The target is an HPr family phosphocarrier protein from Eubacteriales, and the sequence shown may be one domain of it.
Target sequence: MKEFSYVVTQAEGLHVRPAGILAKQAAKYQSDIWLLFNEKKVSARRLFAIMGLGVKCGASVTVQIEGPDEEQACQDILELFQNQL
Starting binder, a 93-residue minibinder: DEEERDEFLDFLERLAEIVEEIRREDGLSPAGYQAIIDFLVELDEAEDATDMYRLKQKIPGGFPKEIRRPFIEFLKEKWRFREREARRRRRRQ

Modelled complex:
């Protein structure tokens, strides 16, 4: 299992477009990818669930990744957060 | 099949834009917005025809009319996606 936390810098948080970007990336992997925020845990593949977390700009979200391609998924998802979220 | 998944996610993103337009223009209360998002989560998580039928029956009663057609289109698109995935899984086996 791989895990990291990230402070979201997008002005809208994980809303609509950023949520769609994340969902598209997460869908490419075989591993389970979860987002944790405010005691909620949702799949990063589910756009409306991401939006429903209510992550705002400046909030810290935790990502958990577990599966056969977890190493590659973690590297790619972390890079996605750093460059686009 | 990866292209079809991306196309489905593109559809969902456009639907999310419609919800945000309704929110901005109509001034949805935080509770009203959350109810729409919660219902969309249920629609997205539905796995079989029984669940989809049950959720479809809830649409007329509680949502602004501007969102009802998008909800119906969501169900139709999700159903098409599920049918294509089922056919591909059989072929790969």
């Amino acid at each position: 299992m791989k895990e990291f936390s990230y402070v979201v810098t997008q002005a809208e948080g994980l809303h609509v477009r950023p949520a769609g970007i994340l969902a598209k990336q997460a869908a490419k992997y075989q591993s389970d990818i979860w987002l944790l925020f405010n005691e909620k845990k949702v799949s990063a593949r589910r756009l409306f669930a991401i939006m429903g977390l209510g992550v705002k700009c400046g909030a810290s979200v935790t990502v958990q990744i577990e599966g056969p391609d977890e190493e590659q998924a973690c590297q790619d998802i972390l890079e996605l957060f750093q460059n686009q979220l | 099949d990866e292209e079809e998944r991306d196309e489905f996610l593109d559809f969902l993103e456009r639907l999310a834009e419609i919800v945000e337009e309704i929110r901005r223009e109509d001034g949805l209360s935080p509770a009203g917005y959350q109810a729409i998002i919660d219902f969309l989560v249920e629609l997205d998580e539905a796995e079989d025809a029984t669940d989809m039928y049950r959720l479809k029956q809830k649409i007329p009663g509680g949502f602004p009319k501007e969102i009802r057609r998008p909800f119906i289109e969501f169900l139709k698109e999700k159903w098409r996606f599920r049918e294509r995935e089922a056919r591909r899984r059989r072929r790969r086996q």
The structures and the effect of every change on binding are computed, not measured.

Step 1 makes three changes to the starting binder: E17K and E20K on helix 1, and F74Y on helix 4. In the starting design, E17 packs against the target's V16, E20 packs on and hydrogen-bonds to the target's H15, and F74 lies against the target's F48. The three together are predicted to be severely damaging, so the start remains the current lead. The model no longer places the binder confidently, so there are no new contacts to read. A likely factor is charge: E20K puts a positive side chain where a negative one met H15, which can itself be positive. The trio doesn't show how much each change contributes.

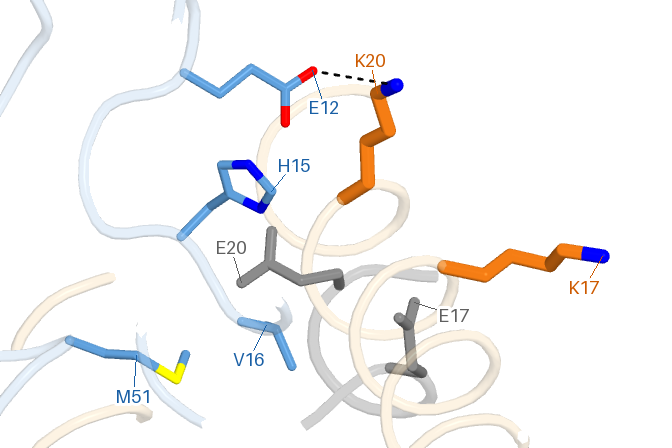
Close-up of E20K and E17K, old side chains gray and new ones orange, with the target's E12, H15, V16 and M51 in blue. The close-ups each come from a single predicted structure, whose polar contacts are dashed; the description keeps to bonds found in a majority of the models.

Step 2 changes E20K again, this time with R23K, also on helix 1. E20 has the same contacts with the target's H15 as before, while R23 only grazes that histidine. Computed binding goes down by a large margin, and the lead stands. Again the binder has no trustworthy placement. R23K keeps its positive charge, so the reversal of charge at 20 is the likelier problem, though the pair doesn't prove it.

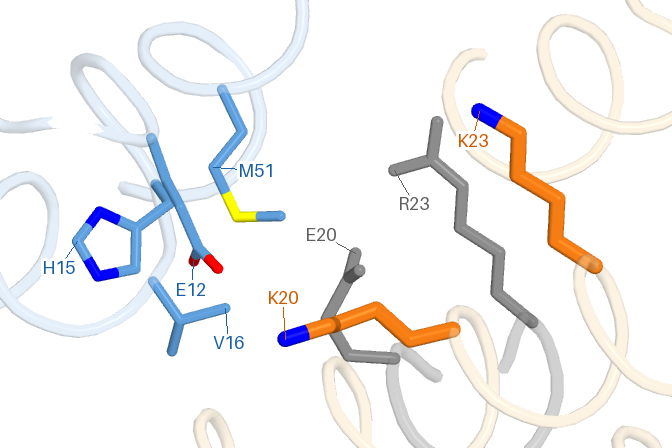
Close-up of E20K and R23K, with the target's E12, H15, V16 and M51.

Step 3 pairs A16G with R23S, both on helix 1. A16 packs on the target's V16 and M51; R23 has only its slight touch on H15. This version scores above the start, a plain predicted gain, and becomes the current lead. G16 now makes only light contact with the target's V16 and F48, and S23 makes none that lasts. Around them, E20 leaves H15 and its side chain hydrogen-bonds to the backbone of the target's V16, the binder's Q34 does the same with the backbone of G52, and the binder's I37 packs on M51. Perhaps the smaller residue at 16 leaves room for these contacts, but R23S came with it.

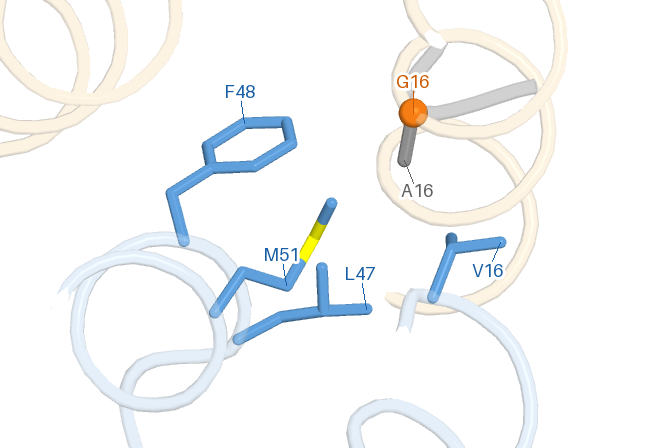
Close-up of A16G, with the target's V16, L47, F48 and M51.

Step 4 makes four changes to that lead: D10M, L12K and E20D on helix 1, and V41L on helix 2. D10 forms a salt bridge with the target's K24, L12 and V41 pack on F48, and E20 holds V16 and M51. The set is predicted to weaken binding greatly, and the lead is unchanged. M10 has no charge to offer K24, and D20, one carbon shorter than glutamate, makes only loose contact with H15, V16 and M51. K12 and L41 both still pack on F48, with L41 also reaching A49. The losses at 10 and 20 are the likelier cause, but they can't be separated here.

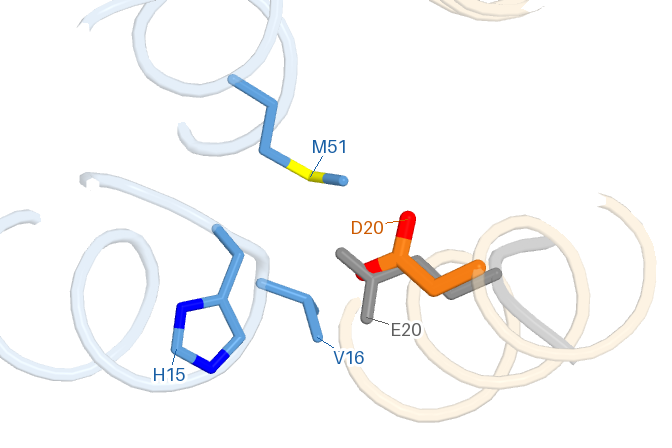
Close-up of E20D, with the target's H15, V16 and M51.

Step 5 combines E17A with P30D, at the start of helix 2. E17 packs on the target's V16, and P30 touches nothing on the target. Both changes are predicted to be tolerated: computed binding stays about level, and the lead is kept. A17 only brushes V16, D30 remains clear of the target, and the binder's D44 now also packs on F48. The negative charge at 17 therefore seems dispensable, perhaps because its contact is with an uncharged valine.

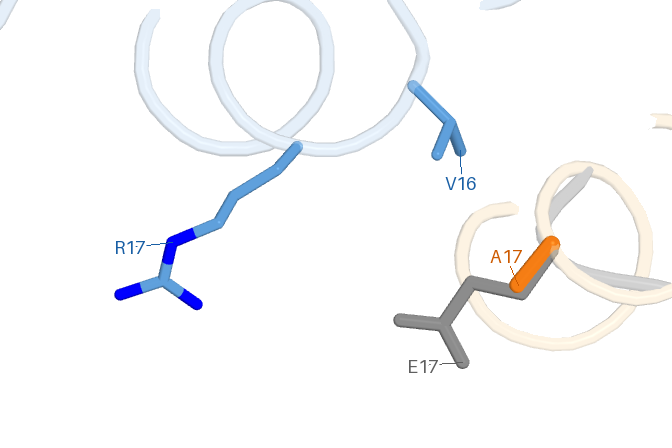
Close-up of E17A, with the target's V16 and R17.

Step 6 brings E13I on helix 1, D48T in a loop and R87A on helix 4. E13 forms a salt bridge with the target's K24; the other two residues have no steady contact with the target. The result scores above the current lead and replaces it. I13 gives up the charge pairing and packs on the target's G20 instead, while T48 and A87 still touch nothing. A greasy side chain probably suits this uncharged spot, and D10 still pairs with K24. The two distant changes may also have played a part.

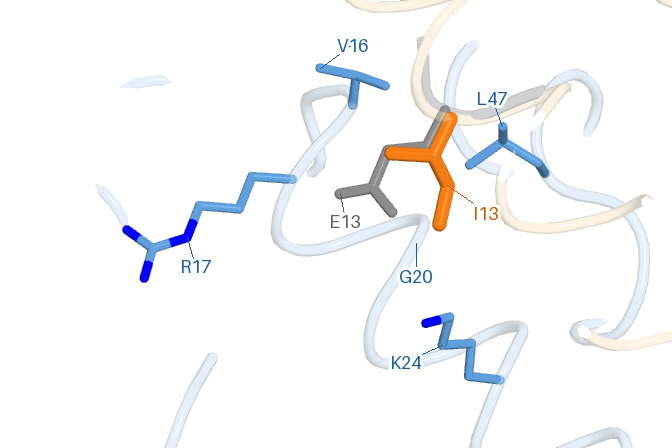
Close-up of E13I, with the target's V16, R17, G20, K24 and L47.

Step 7 changes four positions: E2P, L12K and V19L on helix 1, and V41K on helix 2. L12 and V41 pack on the target's F48; E2 and V19 have no steady contact. Computed binding falls far below that of the lead, which stays in place. Yet K12 and K41 both still pack on F48, K41 adds A49, and E20 gains a hydrogen bond to H15. The one contact lost is F74 on F48. The contacts don't account for so large a drop.

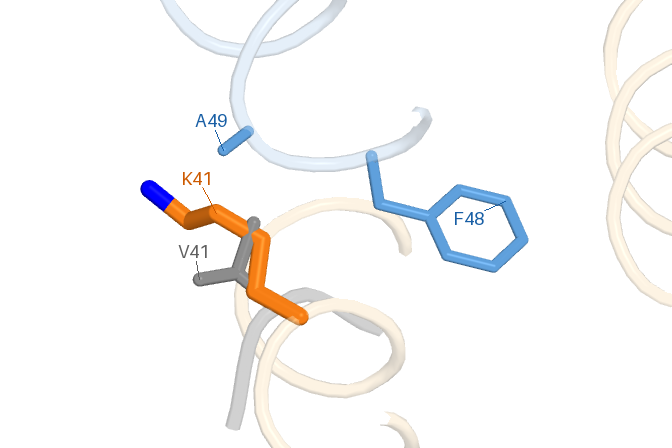
Close-up of V41K, with the target's F48 and A49.

Step 8 has two changes on helix 1, L15F and E17S. L15 packs on the target's F48 and E17 on V16. The pair is predicted to be damaging, though less so than the worst sets so far, and the lead holds. F15 still packs on F48, S17 only skims V16, and D44 gains a backbone hydrogen bond to the target's R46 as well as packing on F48. Since the equally small A17 was tolerated, the bulkier ring at 15 is the likelier fault, but this remains a guess.

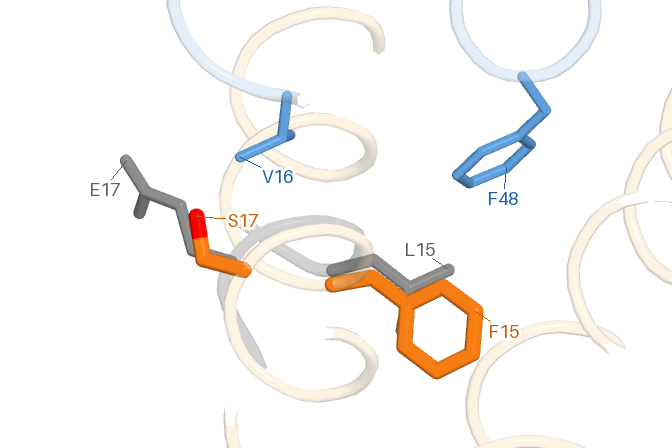
Close-up of L15F and E17S, with the target's V16 and F48.

Step 9 changes neighbors on helix 1, G16L and E17M. G16 sits lightly against the target's V16 and F48, and E17 packs on V16. A large predicted loss follows, and the lead remains. The model finds no reliable placement for this pair. Leucine is much larger than glycine, so crowding at 16 is a reasonable inference.

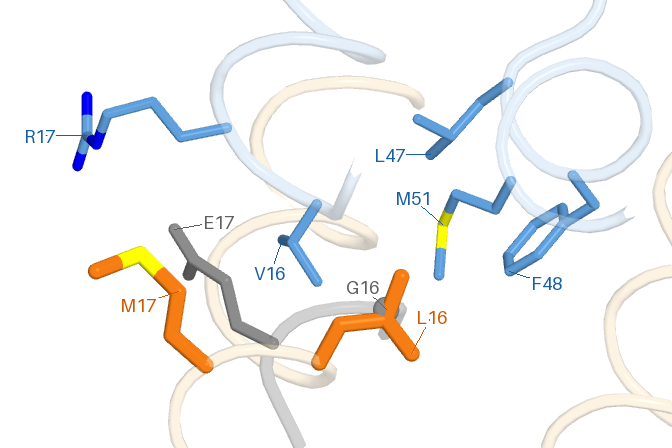
Close-up of G16L and E17M, with the target's V16, R17, L47, F48 and M51.

Step 10 changes P30D and E42P on helix 2, Y53E on helix 3 and F74L on helix 4. Only F74 has a steady contact with the target, against F48. The set scores far below the lead and is dropped. L74 no longer reaches the target, although I37 now packs on F48 and D44 packs on R46 and hydrogen-bonds to the backbone of L47. P30D was tolerated earlier. Proline fits poorly within a helix, so E42P may matter as much as the lost aromatic ring.

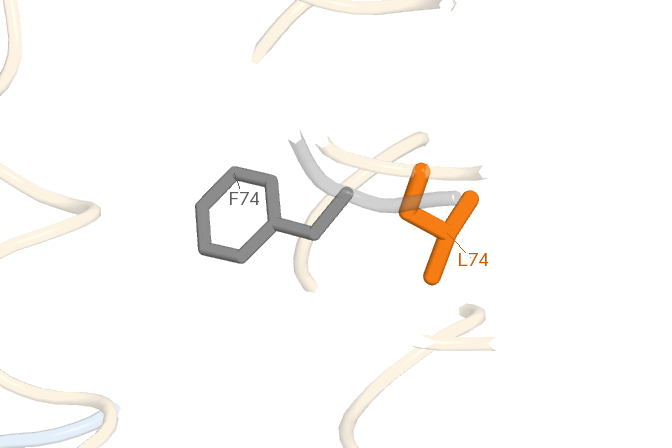
Close-up of F74L, with the old binder laid onto the new pose; no target residue is close enough to be drawn.

Step 11 puts alanine back at 16 with G16A, alongside V19L on helix 1 and Q57K on helix 3. G16 has its light contacts with V16 and F48; the other two have none. Together they are predicted to weaken binding greatly, leaving the lead as it was. A16 packs on the target's V16, F48 and M51, I13 adds L47, and E20 packs on H15, but Q34 loses its hydrogen bond to the backbone of G52. More contact at 16 clearly doesn't bring better predicted binding. The extra bulk may be unwelcome, though V19L and Q57K are also in play.

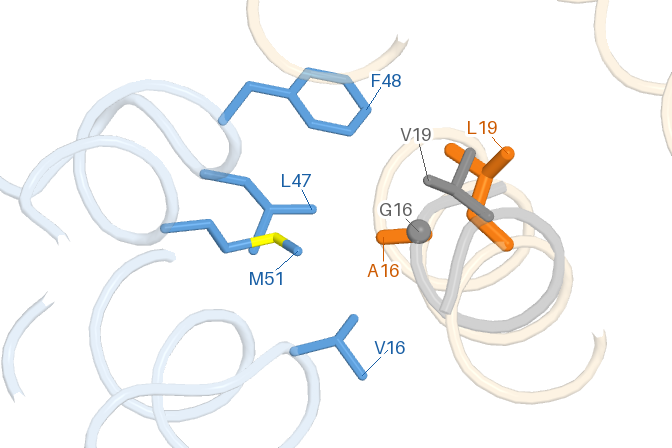
Close-up of G16A and V19L, with the target's V16, L47, F48 and M51.

Step 12 changes D10N on helix 1, and Y33F and D44R on helix 2. D10 and D44 form salt bridges with the target's K24 and R46, and Y33 lightly touches M51. Computed binding drops sharply, and the lead survives. No confident placement remains. Two acids that faced positive residues are gone, and R44 would set like charge against R46, which probably explains much of the loss.

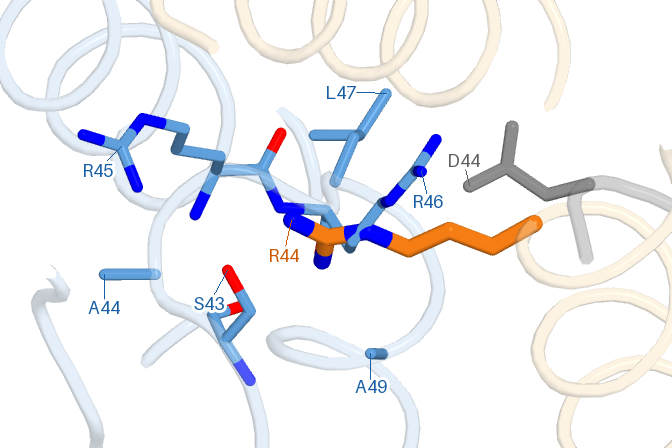
Close-up of D44R, the variant laid onto the earlier design's pose, with the target's S43, A44, R45, R46, L47 and A49.

Step 13 makes four changes: L12Y and E17Q on helix 1, Y33D and D44S on helix 2. In the lead, L12 packs on F48, E17 on V16, Y33 grazes M51, and D44 pairs with R46. The outcome is another large predicted loss, and nothing is carried forward. The model can't place this binder reliably either. Serine has no charge to pair with R46, a likely contributor among several.

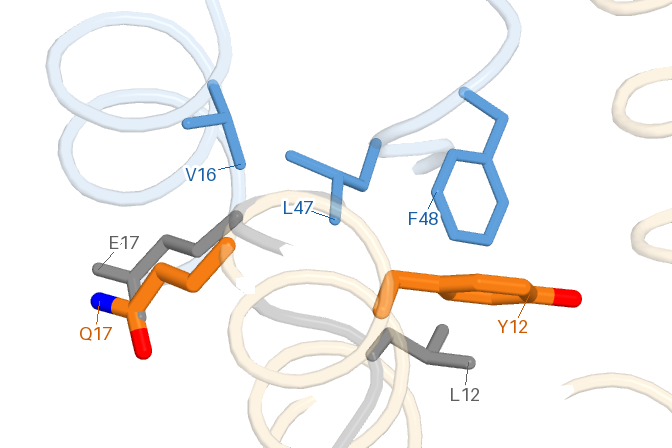
Close-up of L12Y and E17Q, the variant laid onto the earlier design's pose, with the target's V16, L47 and F48.

Step 14 changes L12M and E17L on helix 1, at the residues that pack on the target's F48 and V16. The pair is predicted to be tolerated, with no real difference from the lead, which is kept. M12 packs on L47 and F48, and L17 on V16 and R17. L9 also gains L47 and D44 gains F48 and a backbone hydrogen bond to R46, while E20 loses M51. Both new side chains are greasy, which seems to suit these surroundings without improving on them.

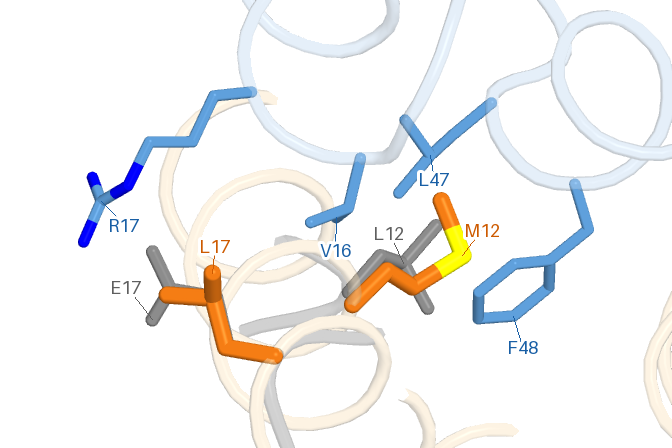
Close-up of L12M and E17L, with the target's V16, R17, L47 and F48.

Step 15 combines E17K and E20D on helix 1, Y33Q on helix 2 and F74W on helix 4. E17 packs on V16, E20 holds V16 and M51, Y33 brushes M51, and F74 packs on F48. Binding is predicted to be far weaker, and the lead stays. With no dependable placement, the contacts can't say why. The shorter acid at 20 is one plausible cause, as it made only loose contacts before.

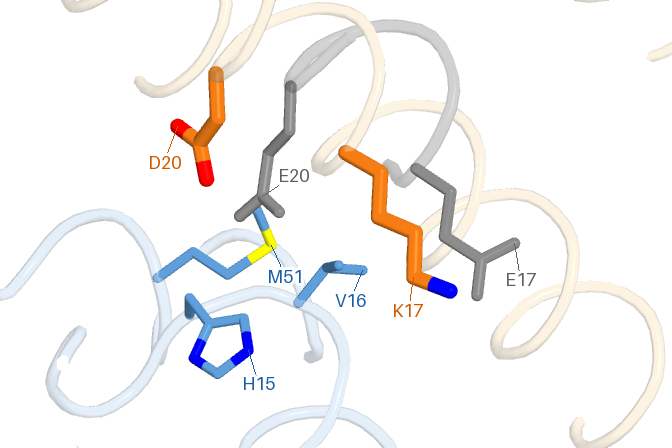
Close-up of E20D and E17K, the variant laid onto the earlier design's pose, with the target's H15, V16 and M51.

Step 16 changes D6A and L12K on helix 1 and Q57L on helix 3. Only L12 has a steady contact, with the target's F48. Computed binding holds about even, so the lead doesn't change. K12 still packs on F48 despite lying near the like-charged R46. I13 adds L47, and D44 adds F48 and a backbone hydrogen bond to R46. Lysine's long carbon chain probably lets it stand in for leucine here, so L12K alone is unlikely to explain the earlier failures that included it.

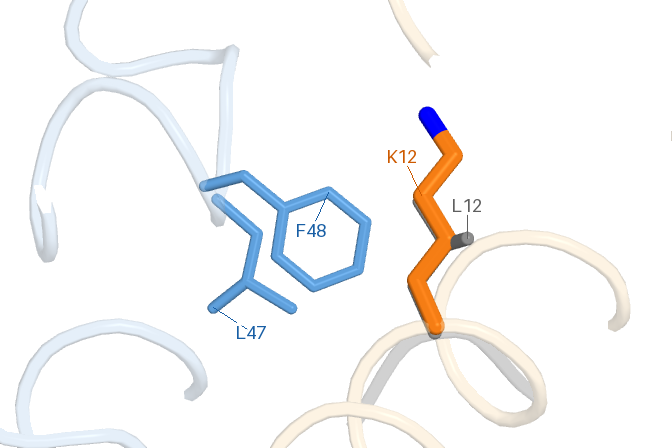
Close-up of L12K, with the target's L47 and F48.

Step 17 returns to V41K on helix 2, now with R68E, R82I and R92A on helix 4. V41 packs on the target's F48, and the three arginines have no steady contact. This set scores above the lead and takes its place. K41 packs on F48 and A49, I13 reaches L47, I37 reaches F48, and D44 adds a backbone hydrogen bond to R46, while F74 lets go of F48. Lysine's carbon chain may serve well at 41, but the gain can't be assigned to it, since three other changes came along.

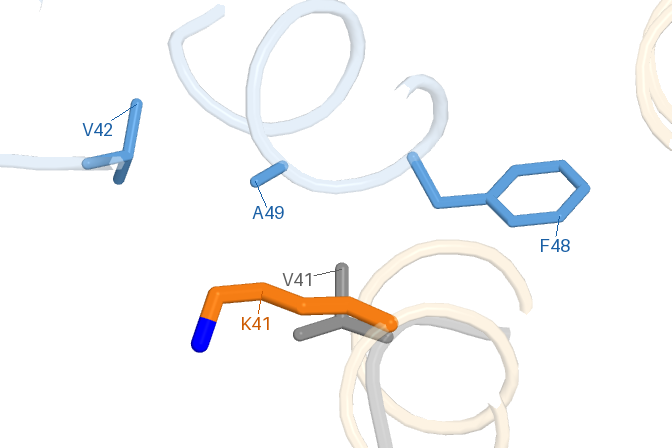
Close-up of V41K, with the target's V42, F48 and A49.

The design from step 17 is the overall best, with computed binding far above the start.
Final binder: DEEERDEFLDFLIRLGEIVEEISREDGLSPAGYQAIIDFLKELDEAETATDMYRLKQKIPGGFPKEIERPFIEFLKEKWRFIEREAARRRRAQ

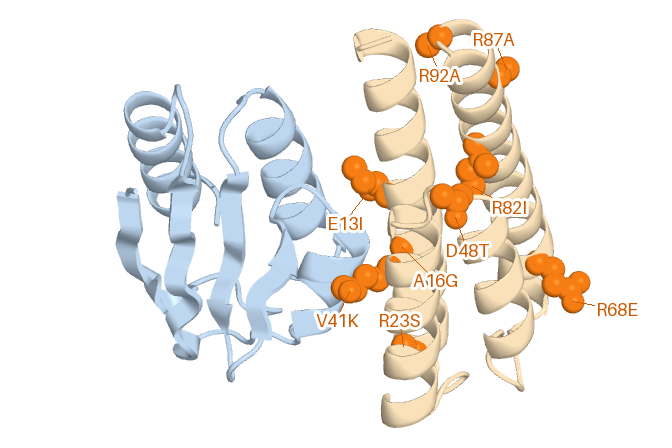
The whole final complex, target pale blue and binder pale orange, with the side chains that differ from the start as orange spheres.

The predictions favor a binder that covers the target's F48 with greasy contact and answers its positive residues with acids. L12, L15, I37 and L40 supply most of the first, helped by the carbon chain of K41. Position 12 also accepts methionine or lysine, while phenylalanine at 15 looks risky. I13 suits the patch around the target's G20 and L47. D10 pairs with K24 and D44 with R46; every set that replaced either acid fell far behind, though never as a lone change. At 20, glutamate is the safe choice, since every set with lysine or aspartate there did much worse. Position 16 seems to want glycine, and position 17 is forgiving, with alanine and leucine both tolerated. F74 is less clear: sets that replaced it failed, yet the final design no longer uses it against F48. What to avoid is positive charge near H15 or in place of D44, bulk at 16, and the assumption that more contacts mean better predicted binding.